# Reading side-chain changes in a minibinder for ribosomal protein uL23c

The target is large ribosomal subunit protein uL23c from Florideophyceae: MLKNKQSSLVDLVHKPVLTDKTTRLLEDNQYCFTVRKDANKKEIKQAIEKLFQVKIIKINTLIKPQKQRTVGKFKGKKTLFKKAIVKLHPDDQIALFPEN

The starting design is a 78-residue minibinder: SPADKRFARDLRLAERMFLFYMRFLDLMMQEARREGLSEDYIRYYERLKEELIEDYKRLVEKLIRRHERRKREEEEQQ

Predicted complex (target, then binder):
Amino acid sequence: MLKNKQSSLVDLVHKPVLTDKTTRLLEDNQYCFTVRKDANKKEIKQAIEKLFQVKIIKINTLIKPQKQRTVGKFKGKKTLFKKAIVKLHPDDQIALFPEN
Amino acid sequence: SPADKRFARDLRLAERMFLFYMRFLDLMMQEARREGLSEDYIRYYERLKEELIEDYKRLVEKLIRRHERRKREEEEQQ
Repeated sequence: MLKNKQSSLVDLVHKPVLTDKTTRLLEDNQYCFTVRKDANKKEIKQAIEKLFQVKIIKINTLIKPQKQRTVGKFKGKKTLFKKAIVKLHPDDQIALFPEN
Repeated sequence: SPADKRFARDLRLAERMFLFYMRFLDLMMQEARREGLSEDYIRYYERLKEELIEDYKRLVEKLIRRHERRKREEEEQQ
């Protein structure tokens, strides 16, 4: 079955993190996402660079405990997730924000 | 005033980050369609966009409350 294997990029990066704290990262051209807990830095870098046609110059990851009760399989039931903070090349910041 | 300048900056950062993340989700949906993934992936990303909008509203409300507090503090120091 090719859809899940072919979609490793789509399954790898879950959701962006928009909070008061993470908006400050934009001053350093940094962005925060939750990612699959077994993703490594190389996989995250390759996925984001290919998908958005950007260059990542720095990646930091950390495992965060998450206490949640999940009904069904859509979110998984693990208490751990991984947060990735990526820094883009300064030129790519301009390409991601339209000027109008 | 210093509080007004901080509020304006915080709001600009929040808006720019929100717009970037909305485009990010649109790109993920396009990639899912390009790869021929099931409609469950598209619905998932649509739900994430709805969640992001709510997160943005809560962030703006928090920034407004913080700004109001800072303005009161500035007035009390006069």

The target site combines hydrophobic residues, including Val10, Pro16, Leu18, Leu26, Tyr31, Phe33 and Phe52, with charged ones such as Asp11, Asp20 and Glu27. The binder meets it with two helices. All structures and binding effects here are computed, not measured.

## Tyr14, Tyr37 and Trp52

What happens with tyrosine in place of the binder's Ala14 (first helix) and Leu37 (loop), and tryptophan in place of Leu52 (second helix)?

Result: Predicted affinity decreases. Tyr14 reaches target Thr23, while Tyr37 and Trp52 keep their predecessors' partners, target Val10 and Leu18. Binder Phe18, Tyr21 and Leu25 lose contacts, suggesting that the added bulk disturbs neighboring packing.

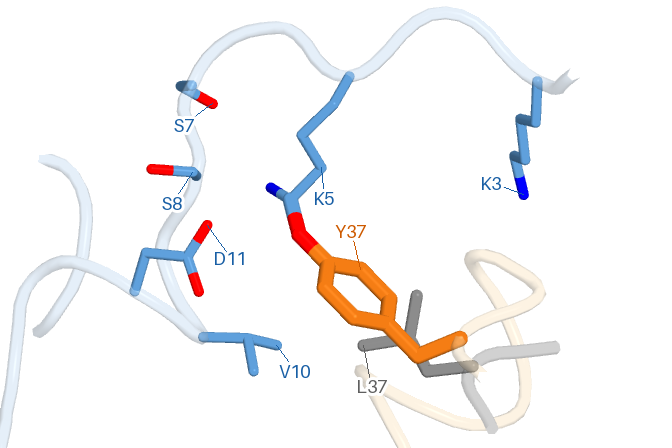
Tyrosine (orange) in place of Leu37 (gray), with target residues, including Val10 and Asp11, in blue. Here and below, any dashes link polar atoms that lie close in one sampled model; the text counts only contacts that most of the models share.

## Phe13 and Arg31

How does the first helix take phenylalanine in place of Leu13 and arginine in place of Glu31?

Result: Predicted affinity is essentially unchanged. Phe13 covers target Leu26 and Glu27, as leucine does. Arg31 trades target Leu51 for hydrogen bonds to Gln6, with no evident net benefit.

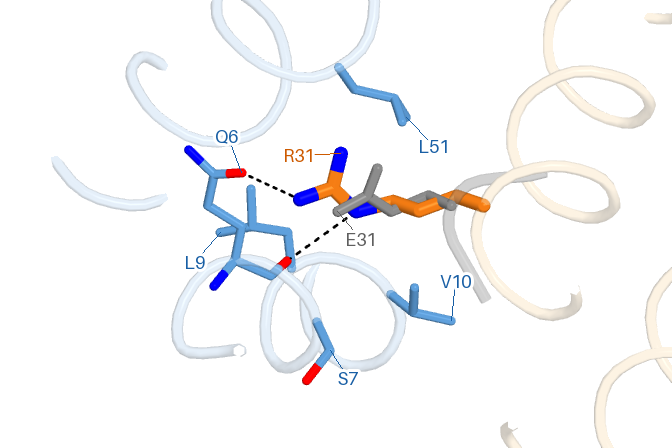
Arginine in place of Glu31, with target Gln6, Val10 and Leu51.

## His9, Lys16 and Glu28

What follows from histidine in place of Arg9, lysine in place of Arg16 and glutamate in place of Met28, all in the first helix?

Result: Predicted binding holds steady. Position 9's salt bridge to target Glu27 becomes a hydrogen bond, Lys16 adds target Leu26, and Glu28 loses target Val10 but keeps Leu51.

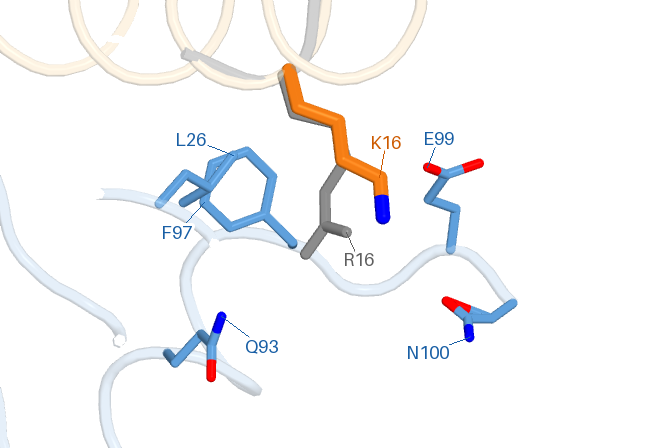
Lysine in place of Arg16, with target Leu26 and Phe97.

## His24, Phe35 and Lys47

How does a mutant fare with histidine in place of Phe24, phenylalanine in place of Glu35 and lysine in place of Arg47?

Result: It is predicted to destabilize the complex. In the first helix, Phe35 meets target Gln6, and His24 retains target Val13, Pro16, Phe33 and Phe52. Second-helix position 47 has no lasting contact either way. Histidine's polar ring may suit its hydrophobic surroundings poorly.

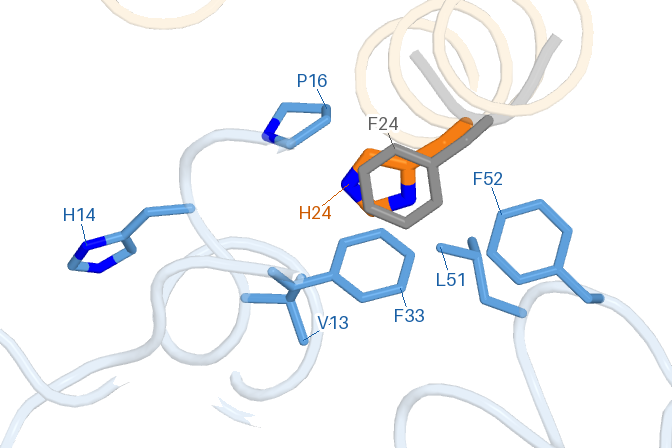
Histidine in place of Phe24, with target Val13, Pro16, Phe33 and Phe52.

## Arg13 and Lys41

What about arginine in place of Leu13 and, in the second helix, lysine in place of Tyr41?

Result: The pair is predicted to improve binding, and becomes the running best. Arg13 takes over binder Arg9's salt bridge to target Glu27. Lys41 exchanges packing on target Val10 and a hydrogen bond to Asp11 for a salt bridge with Asp11. Either charge pairing could account for the gain.

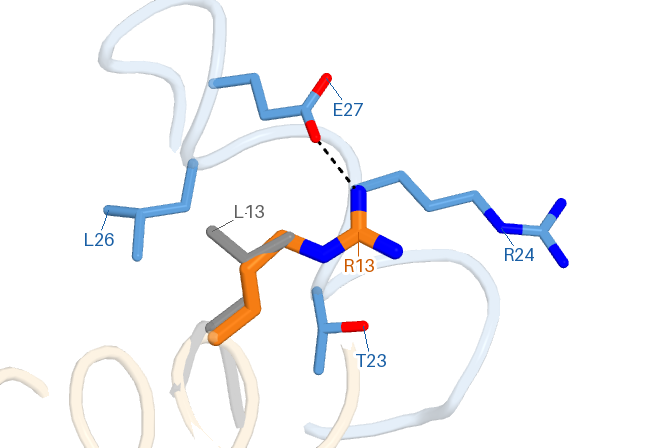
Arginine in place of Leu13, with target Leu26 and Glu27.

## Ile16, Arg19 and Thr20

What comes of isoleucine in place of Arg16, arginine in place of Leu19 and threonine in place of Phe20, along the first helix?

Result: Predicted affinity increases, and all three carry forward into the running best. Ile16 keeps target Leu26 but releases Phe97, which Arg19 only grazes. Thr20 keeps target Tyr31 but releases Leu88 and Leu96. Binder Phe24 moves toward target Tyr31, though the contacts do not clearly explain the gain.

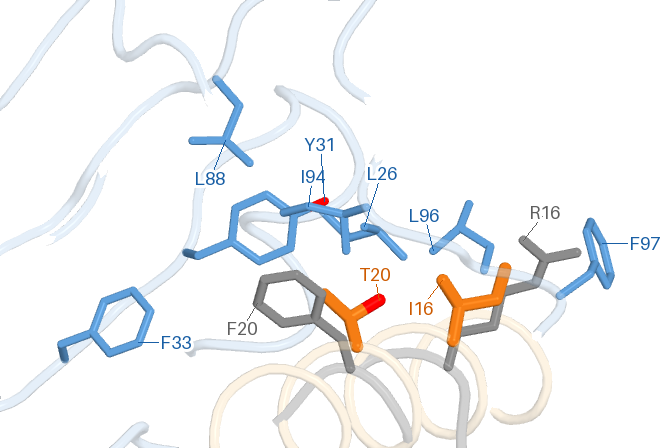
Threonine in place of Phe20 and isoleucine in place of Arg16, with target Leu26, Tyr31 and Phe97.

## Lys52 and Thr55

How does the second helix respond to lysine in place of Leu52 and threonine in place of Asp55?

Result: Predicted affinity decreases sharply. Leu52's packing on target Leu18 disappears, as does Asp55's faint contact, and the binder shifts. A charge probably fits badly against this hydrophobic spot.

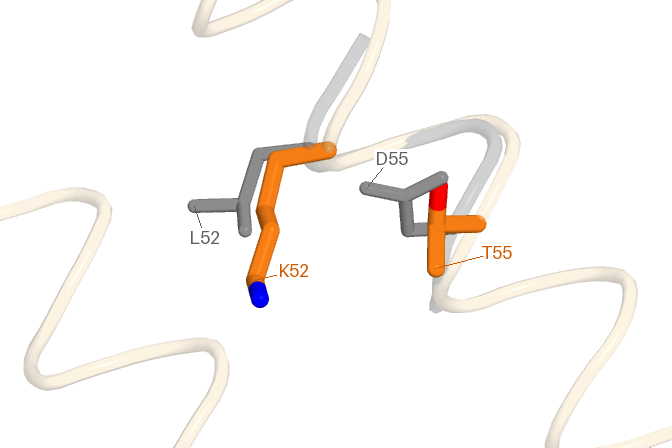
Lysine in place of Leu52 and threonine in place of Asp55, with the old binder overlaid on the new pose.

## Val16, Arg32 and Phe44

What is the effect of valine in place of Ile16, arginine in place of Ala32 and phenylalanine in place of Tyr44?

Result: Predicted affinity barely moves. In the first helix, Val16 keeps target Leu26, while Arg32 takes over binder Lys41's salt bridge to target Asp11. Second-helix position 44 still only brushes target His14.

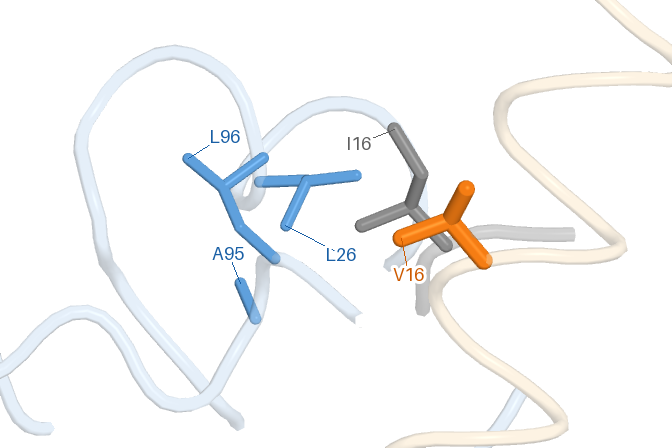
Valine in place of Ile16, with target Leu26.

## Met12 and Leu21

What changes with methionine in place of Arg12 and leucine in place of Tyr21, both in the first helix?

Result: The complex is predicted to be about as stable. Position 12 stays off the interface. Leu21 loses target Val17, Tyr31 and the hydrogen bond to Cys32's backbone, so its remaining packing on target Pro16 and Leu18 may suffice.

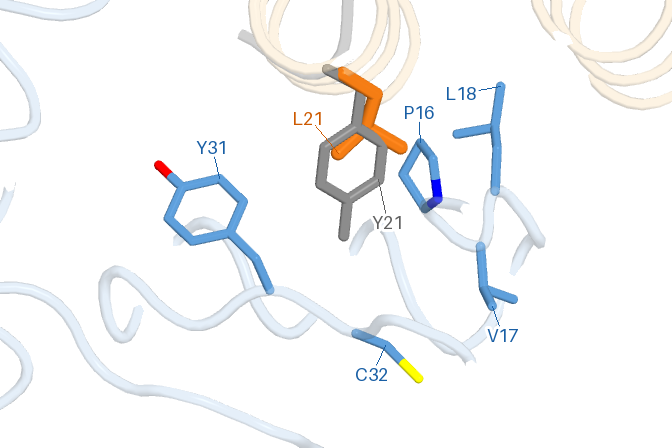
Leucine in place of Tyr21, with target Pro16, Leu18 and Cys32.

## Lys24, Val52 and Glu63

What happens with lysine in place of Phe24, valine in place of Leu52 and, farther along the second helix, glutamate in place of Leu63?

Result: These replacements are predicted to destabilize the complex greatly. The binder shifts, Lys24 loses target Tyr31 and Phe33, and Val52 leaves target Leu18 for Pro16. Glu63 sits near the like-charged target Asp20. Both lost packing and repulsion could contribute.

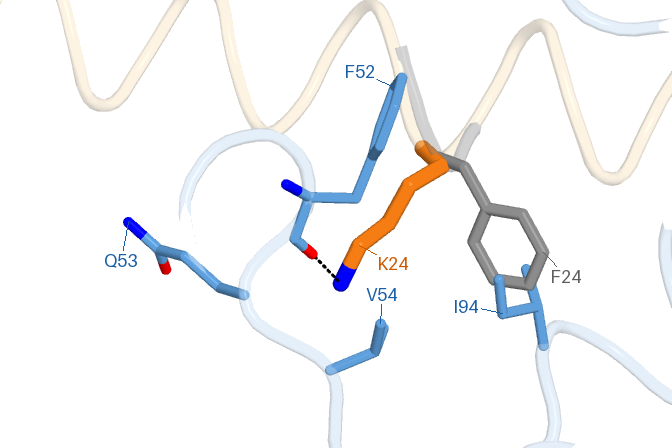
Lysine in place of Phe24, with target Phe52 and the old binder overlaid on the new pose.

## Ile45 and Phe62

How does the second helix take isoleucine in place of Tyr45 and phenylalanine in place of Lys62?

Result: Predicted binding stays level. Position 45 loses its hydrogen bond to target Val10's backbone, and position 62 still touches target Asp20 but without a salt bridge. Neither polar bond appears essential.

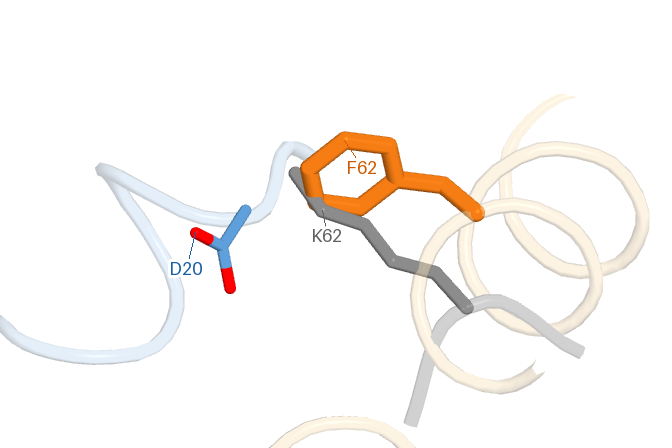
Phenylalanine in place of Lys62, with target Asp20.

## Leu18, Tyr24 and His56

What follows from leucine in place of Phe18, tyrosine in place of Phe24 and histidine in place of Tyr56?

Result: This mutant is predicted to impair binding, although Tyr24 gains hydrogen bonds to the backbone of target Val13 and His14. First-helix position 18 still touches target Leu18, but second-helix His56 hardly does. Thinner cover there, or the cost of burying a hydroxyl, may outweigh the new bonds.

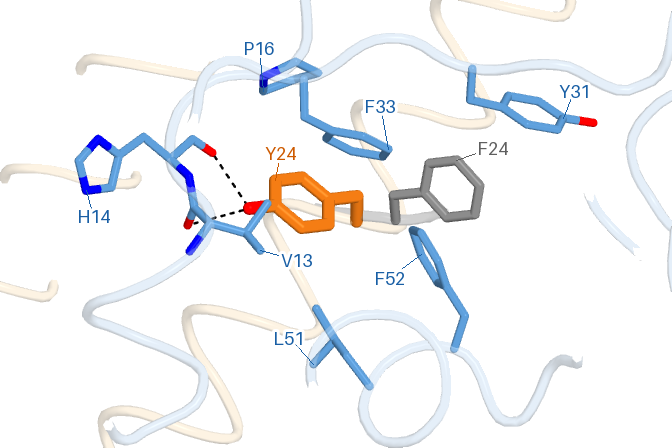
Tyrosine in place of Phe24, with target Val13, His14 and Phe52.

## Glu24, Trp45 and Gln66

What about glutamate in place of Phe24 and, in the second helix, tryptophan in place of Tyr45 and glutamine in place of Arg66?

Result: Predicted affinity decreases steeply. The binder shifts, and Glu24 abandons the target's aromatic cluster for Leu51, plausibly because burying a charge is costly. Trp45 rests on target Val10 without tyrosine's hydrogen bond, and Gln66 loses the salt bridge to target Asp20.

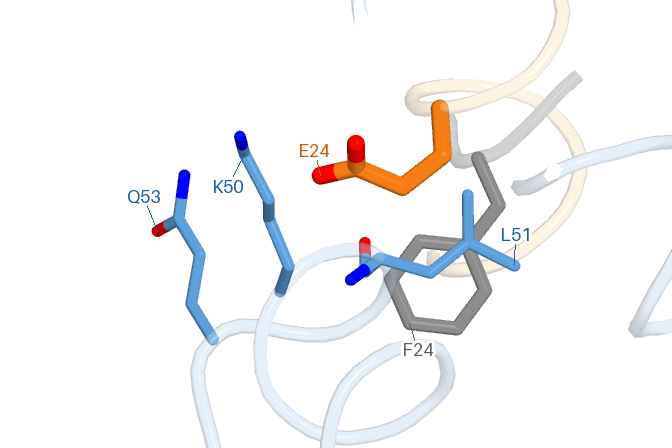
Glutamate in place of Phe24, with target Leu51 and the old binder overlaid on the new pose.

## Arg14 and Trp18

How does the first helix respond to arginine in place of Ala14 and tryptophan in place of Phe18?

Result: The pair is predicted to impair binding. Arg14 gains a salt bridge to target Asp20 and packing on Thr23, and Trp18 keeps target Leu18. However, binder Glu51 loses its salt bridge to target Lys15. The larger side chains may disturb the fit.

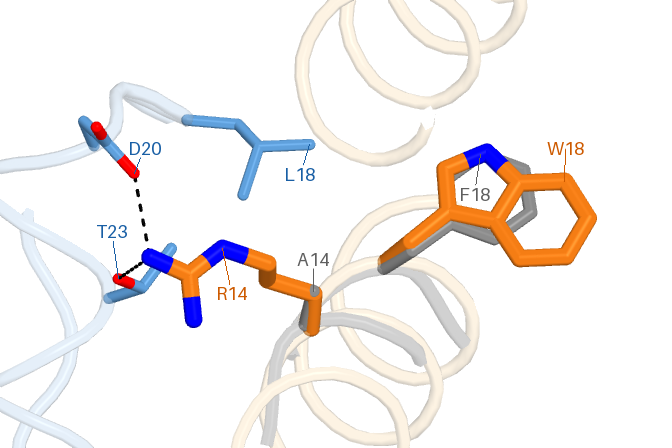
Arginine in place of Ala14 and tryptophan in place of Phe18, with target Leu18, Asp20 and Thr23.

## Arg45 and Lys66

What comes of arginine in place of Tyr45 and lysine in place of Arg66?

Result: Predicted affinity is much the same. Arg45 preserves the hydrogen bond to target Val10 and adds a salt bridge to Asp11, perhaps redundant with binder Lys41's. Lys66 maintains the pairing with target Asp20.

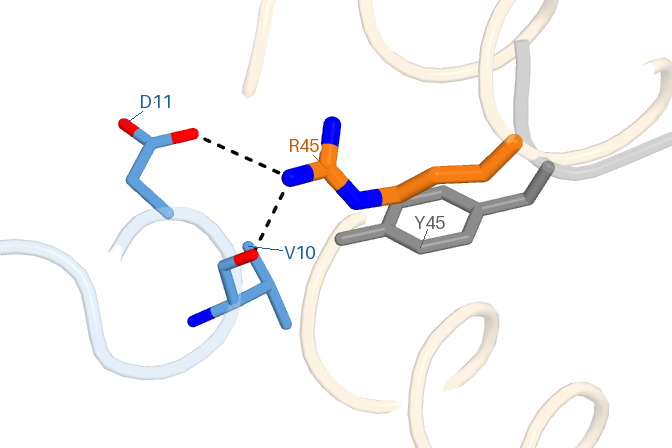
Arginine in place of Tyr45, with target Val10 and Asp11.

## Leu16, Gln31 and His66

How does a mutant fare with leucine in place of Ile16, glutamine in place of Glu31 and histidine in place of Arg66?

Result: It is predicted to destabilize the complex. Leu16 adds target Phe97, and Gln31 keeps target Val10 and Leu51. His66 loses the salt bridge to target Asp20, and binder Lys62 stops packing there, which may explain the decline.

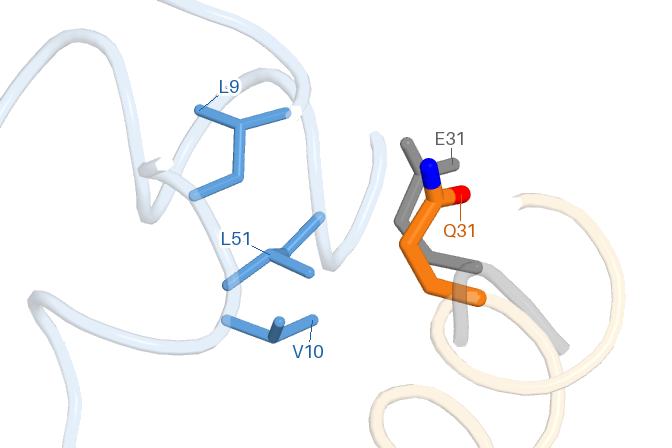
Glutamine in place of Glu31, with target Val10 and Leu51.

## What this target wants

The best design carries Arg13, Ile16, Arg19, Thr20 and Lys41, and its predicted affinity is far above the start's: SPADKRFARDLRRAEIMFRTYMRFLDLMMQEARREGLSEDKIRYYERLKEELIEDYKRLVEKLIRRHERRKREEEEQQ

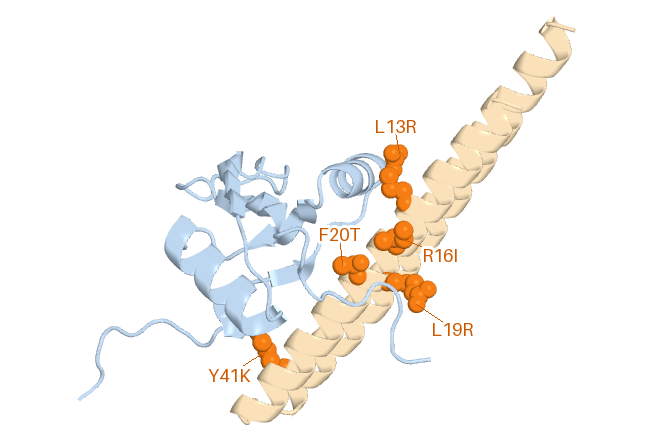
The final complex, with the target pale blue, the binder pale orange and the changed side chains as orange spheres.

Because the replacements come in groups, the lessons for single positions are inferences. The predictions favor a hydrophobic center: binder Phe24 against target Tyr31, Phe33 and Phe52, and binder Met17, Phe18, Leu52 and Tyr56 around target Leu18. Binder position 21 accepts tyrosine or leucine, and position 16 isoleucine or valine.

Around that center, they favor positive side chains at binder positions 13, 41 and 66, facing target Glu27, Asp11 and Asp20. Binder positions 45 and 62 are more forgiving.

They disfavor polar or charged replacements at binder positions 24 and 52 and bulk at position 14. Extra hydrogen bonds and salt bridges do not reliably raise predicted affinity, especially when packing suffers.